User: The target is a CheC domain protein from Caldicellulosiruptor: MNENIIEAVKNATITILQQFGISDIRLSFYQQKENNESDYPVNVTIGFLGKINGYVIIGLNEAIAEELVSIMTGGFLNTLDDPMARSTILELGNMLSAYIANNMSAELGGEKVDITPPTLVMGSGVYVMMTRYESVDIKFATEKGTIGINISFWRKD

The starting minibinder is: LDPTVELPDGRTVPIENPDPDDDDDGFTVVLLVWLDDDDEDDPSDAFPDEVFVITDDDSFEEARPYLEDMGIDVDTLAELRAYIRQ

Co-folded model of the target and the binder:
Amino acid sequence: MNENIIEAVKNATITILQQFGISDIRLSFYQQKENNESDYPVNVTIGFLGKINGYVIIGLNEAIAEELVSIMTGGFLNTLDDPMARSTILELGNMLSAYIANNMSAELGGEKVDITPPTLVMGSGVYVMMTRYESVDIKFATEKGTIGINISFWRKD
Amino acid sequence: LDPTVELPDGRTVPIENPDPDDDDDGFTVVLLVWLDDDDEDDPSDAFPDEVFVITDDDSFEEARPYLEDMGIDVDTLAELRAYIRQ
């Protein structure tokens, strides 16, 4: 995998989450995996189209997801049970993925990388996996738990 | 937390909870499958062609060919869950 692209993904994730007030976010580790997968209870999946094609799974534990929903709604929502919480999580996924796409584009000399509409997968005891894709699993730590970015990408020549 | 899959066009895919008898040892596997050509310029590739919610032996057997295609060669749902946990 291109280590400059992985660094771009890492920096975008830290930047956008710090902007939302998750100021203690830090990289925990990353690893190569044979499959793109997530064991988080809250997941947003988004595709990349353009000079880089790919798929990302953005995984959040419940506590982090609830905190972000509360922050993004100004405290109006504090639970994941509301349909508007699902919309807020999807908005977060879009914003983070757009930031990732822009950082990847910058590593490619400004060539366009677009994002696709998101898919939400959430539930207690859910494990998400995709067919056919090796991935980089990038884990971030916060006071309230972990955030996982599982990304598969390839350059389109 | 109630299980939900929401596709990009707003459709939801039904997810059944795991077998209550296995709830402490079990978890739901959601397998997202793309069957179409790998032409990445096509926006229809933005979301999966099939969603398998694997909670019992019948749903496992339906997903089994796709798991084998990924190189996951297990004979039972219990073996799949053990594979995932390792």

Where does it sit?

Expert: It lies along the target's strands. Binder Thr4 and Glu6 pair through the backbone with target Met122 and Leu120, while binder Thr28, Val30 and Leu32 pair with the target stretch from Gly125 to Thr131. A binder loop reaches toward target Tyr55. All structures and outcomes here are computed predictions, not measurements.

User: What does L1P/V30T do?

Expert: This variant scores below the start, which remains the parent sequence. Binder Leu1 nestles against target Pro41, Leu80 and Met122 and hydrogen-bonds to Ser124, whereas proline only grazes that area. Binder Thr30 keeps valine's contacts, though it puts a hydroxyl near target Val121. Either mutation could be responsible.

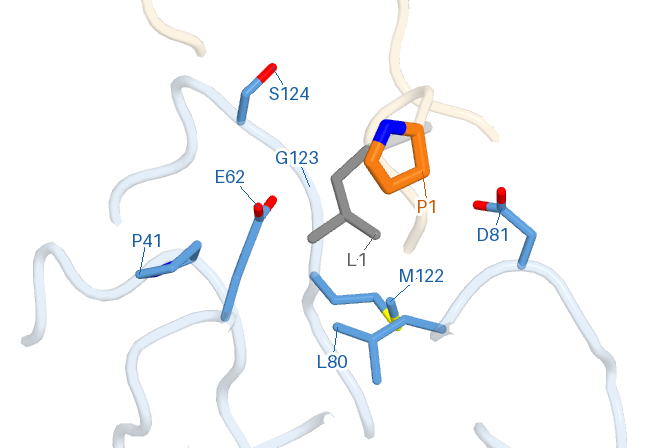
L1P near target Pro41, Leu80, Met122 and Ser124, with the old side chain gray, the new one orange and target residues blue. Throughout, dashed lines are the polar contacts of just the one model drawn; the text counts only contacts that most of the models share.

User: And W34P/A46Y?

Expert: Predicted affinity is higher, and this becomes the parent sequence. In the binder's loop, Pro34 keeps tryptophan's contacts with target Tyr55 and Met130 and adds Tyr133. Binder Tyr46 loses alanine's contact with target Thr116 and finds no steady partner, while binder Phe47 settles against target Tyr55. The loop may fit better overall, but neither mutation can be credited alone.

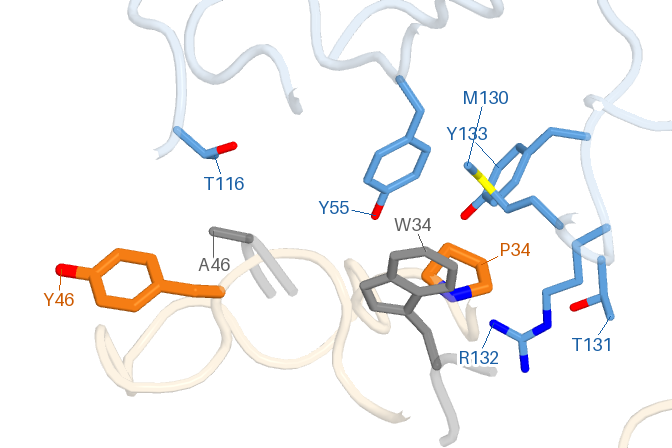
W34P/A46Y with target Tyr55, Thr116, Met130 and Tyr133.

User: What about D2P?

Expert: It comes out about level, so the parent sequence stays. Binder Asp2 only brushes the target. Proline rests against target Asp81, but binder Leu1 loses a hydrogen bond to target Ser124, and the changes may offset each other.

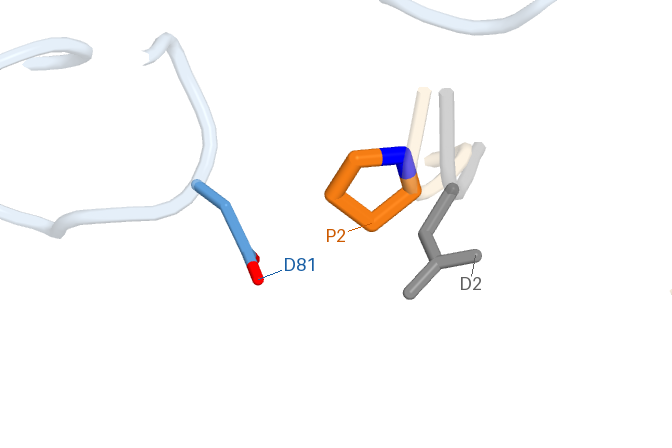
D2P beside target Asp81.

User: How does L7H/L32R/F47R fare?

Expert: It is predicted to destabilize the complex and is dropped. On the binder's strand, Arg32 hydrogen-bonds to target Thr45 but gives up leucine's packing against Val128. Binder Arg47 loses phenylalanine's contacts, including target Tyr55 and Met130, while binder position 7 stays peripheral. Charged side chains probably suit this largely nonpolar patch poorly, though no mutation is isolated.

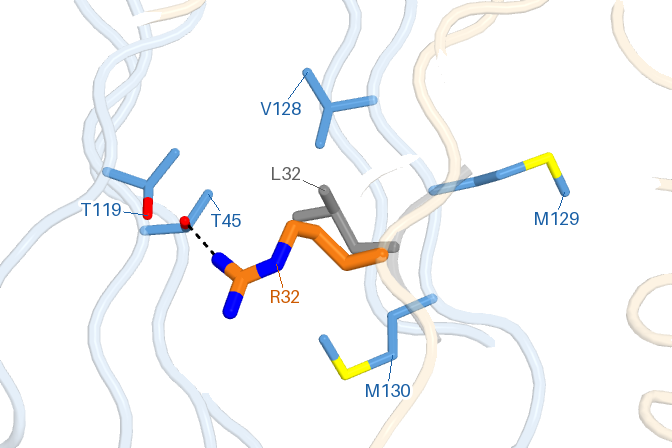
L32R among target Thr45, Val128 and Met130.

User: What happens with V30E/D69R?

Expert: The variant scores far below the parent sequence and is discarded. Binder Val30 had lain against target Val121, and helix residue Asp69 had formed a salt bridge with target Arg132. The variant cannot be placed reliably, so its contacts are unknown. Burying a carboxylate and bringing like charges together are both plausible penalties.

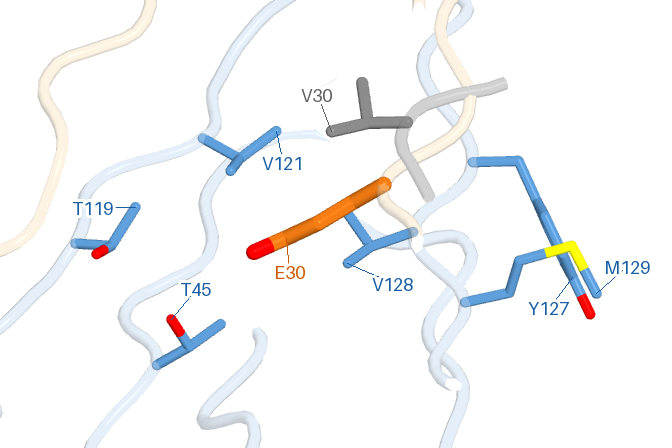
V30E laid onto the parent sequence's pose, near target Val121, Tyr127 and Met129.

User: And D2P/T4V/D38P?

Expert: This comes out ahead in the prediction, and all three mutations carry forward. Binder Pro2 now touches target Leu80, Asp81 and Met122. Binder Val4 keeps threonine's strand pairing and packing with target Met122, offering it a fully nonpolar neighbor, and loop residue Pro38 skims target Tyr55. D2P alone was neutral, so the gain presumably needs another of these mutations or the combination.

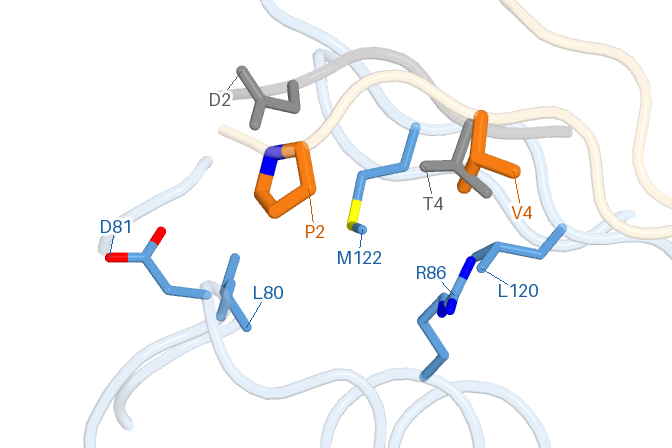
T4V and D2P with target Leu80, Asp81 and Met122.

User: What does Y46I do?

Expert: Predicted affinity is lower, so tyrosine stays. In the current parent sequence, binder Tyr46 lies against target Leu49, Tyr55 and Thr116. Isoleucine holds none of them, suggesting that a shorter, branched side chain cannot span this surface as the ring does.

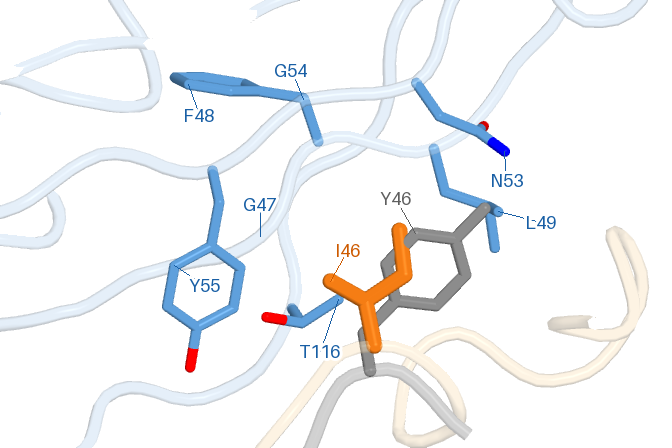
Y46I facing target Leu49, Tyr55 and Thr116.

User: How about P3A/T28S/E40P?

Expert: The prediction is essentially unchanged, and the variant is not adopted. Binder Ser28 loses threonine's contact with target Val126 but keeps the backbone bonds to Gly125 and Tyr127, which need no methyl group. In the binder's loops, position 3 remains marginal and Pro40 moves against target Lys156.

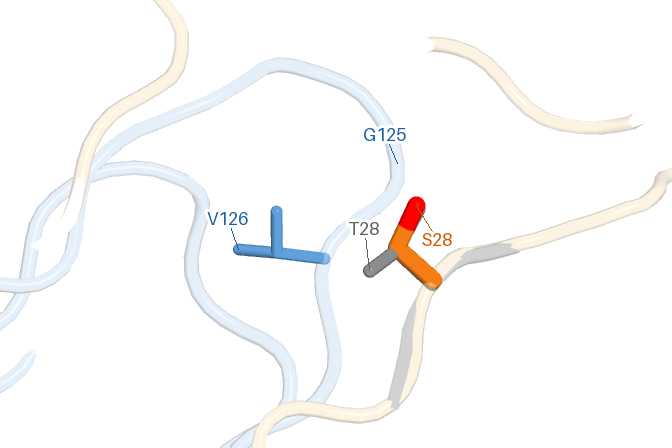
T28S alongside target Gly125 and Val126.

User: And E6S/L31M/F47I?

Expert: It scores about even with the parent sequence, which is retained. Binder Ser6 loses the salt bridge to target Arg86 but still pairs with Leu120. Binder Met31 keeps target Thr131 while letting go of Met129, and binder Ile47 meets target Pro117 as phenylalanine did. The salt bridge seems dispensable, although new contacts elsewhere may compensate.

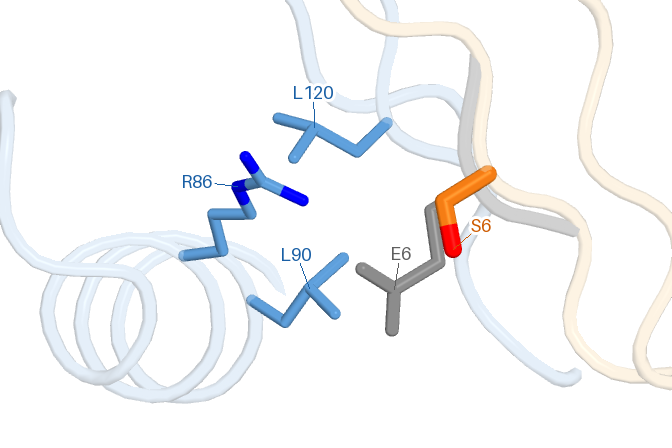
E6S near target Arg86, Leu90 and Leu120.

User: What comes of P2M/I15Y?

Expert: Predicted affinity hardly moves, so neither mutation is kept. Binder Met2 trades proline's contacts for target Arg86. In a binder loop, Tyr15 replaces isoleucine's packing against target Val126 with a hydrogen bond to the Met122 backbone. Together these look like an even exchange.

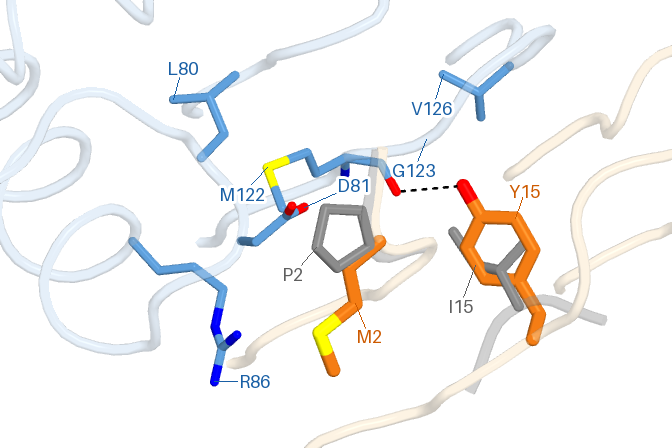
P2M/I15Y with target Leu80, Arg86, Met122 and Val126.

User: What about I84S?

Expert: It comes out behind in the prediction, and isoleucine remains. From the binder's second helix, Ile84 touches target Tyr127 and Met129, while serine reaches only Tyr127. Binder Tyr83 picks up target Met129, but apparently does not make up for the lost nonpolar bulk.

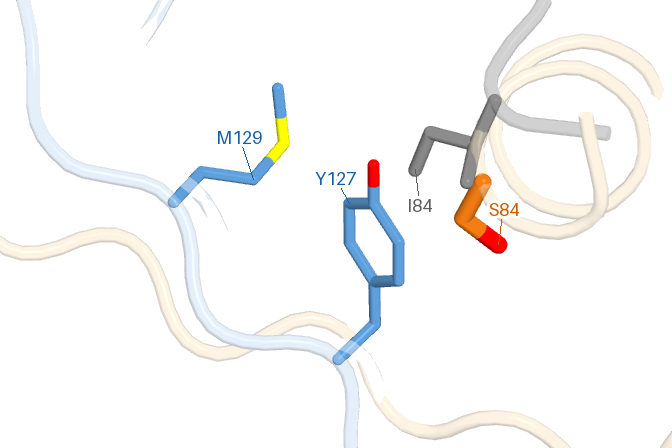
I84S beside target Tyr127 and Met129.

User: And P34Y?

Expert: This mutation is predicted to stabilize the complex and joins the parent sequence. Binder Tyr34 keeps proline's contacts with target Tyr55, Met130 and Tyr133, adds Arg132, and forms a backbone hydrogen bond to Thr131. Nearby, binder Leu35 hydrogen-bonds to target Arg132, and binder Asp37 gains a salt bridge with that arginine and a hydrogen bond to target Tyr133. A larger ring and a freer backbone may let the loop settle closer. The gain comes despite binder Glu6 losing its salt bridge to target Arg86.

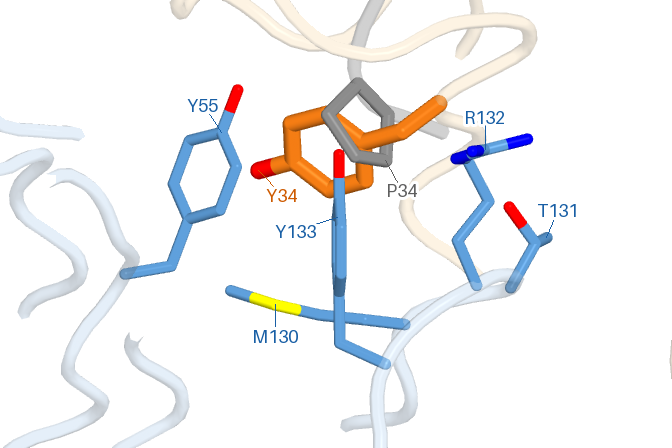
P34Y among target Tyr55, Met130, Thr131, Arg132 and Tyr133.

User: How does L35M fare?

Expert: It ties, roughly, with the parent sequence, so leucine stays. Binder Met35 loses the backbone hydrogen bond to target Arg132, and binder Asp37 loses its salt bridge. Meanwhile binder Tyr34 gains a hydrogen bond to target Thr45. This loop may have more than one comparable arrangement.

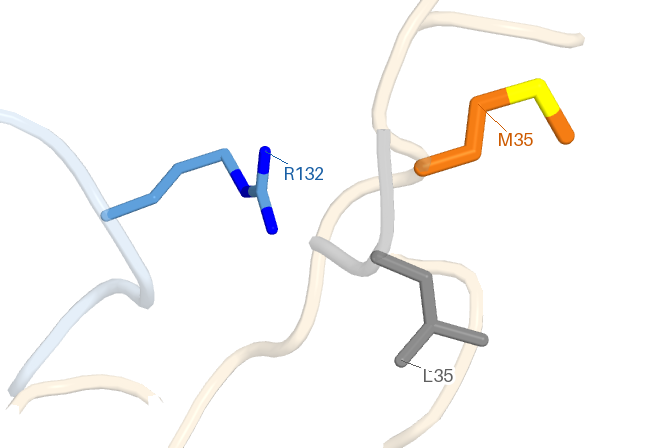
L35M next to target Arg132.

User: What does V30Q do?

Expert: Predicted affinity is far lower, and valine is kept. Binder Gln30 preserves the backbone bonds to target Tyr127 and Met129 but loses the packing against Val121. Strand pairing alone therefore seems insufficient, and the position appears to need a compact nonpolar side chain. That fits the earlier threonine and glutamate variants, although each carried another mutation.

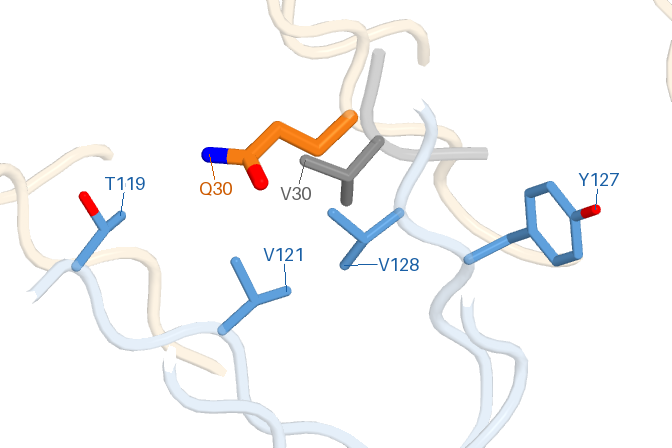
V30Q near target Thr119, Val121, Tyr127 and Val128.

User: And Y46I on this parent sequence?

Expert: It again scores below, and is not kept. Binder Tyr46 now covers target Gly47, Phe48, Leu49, Tyr55 and Thr116, with hydrogen bonds to Asn53 and the Phe48 backbone. Isoleucine retains only target Thr116, so both ring and hydroxyl probably contribute.

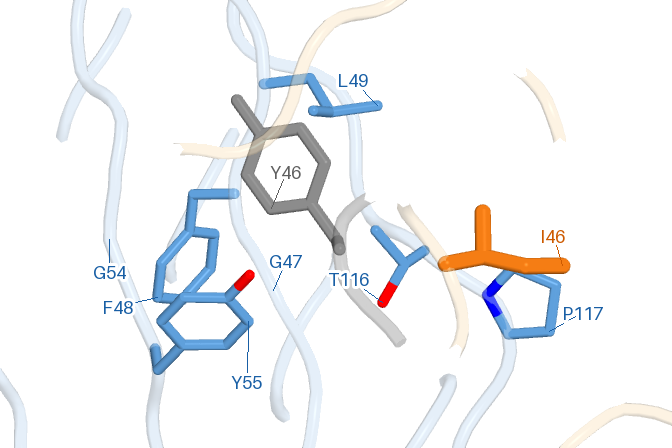
Y46I against target Gly47, Phe48, Leu49, Tyr55 and Thr116.

User: Which design is best overall?

Expert: The one carrying D2P/T4V/W34Y/D38P/A46Y, which scores far above the start and has a confidently predicted interface: LPPVVELPDGRTVPIENPDPDDDDDGFTVVLLVYLDDPDEDDPSDYFPDEVFVITDDDSFEEARPYLEDMGIDVDTLAELRAYIRQ

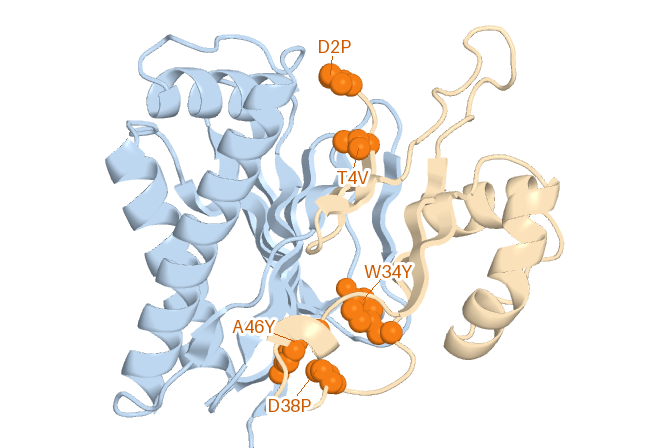
The final complex, with the target pale blue, the binder pale orange and side chains that differ from the start as orange spheres.

User: What does this target want from a binder?

Expert: The predictions favor backbone pairing through binder positions 4, 6, 28, 30 and 32, backed by nonpolar side chains. The clearest cases are binder Val30 against target Val121 and binder Ile84 against target Tyr127 and Met129. Leucine at binder positions 1 and 32 also looks useful, though that evidence comes from combined mutations. In the binder's loop, they favor tyrosines at 34 and 46, both touching target Tyr55.

Binder positions 3, 6, 28, 35 and 40 appear to tolerate the substitutions tried. The predictions argue against polar or charged residues at 30, serine at 84, isoleucine at 46 and, less certainly, arginine at 32 or 47.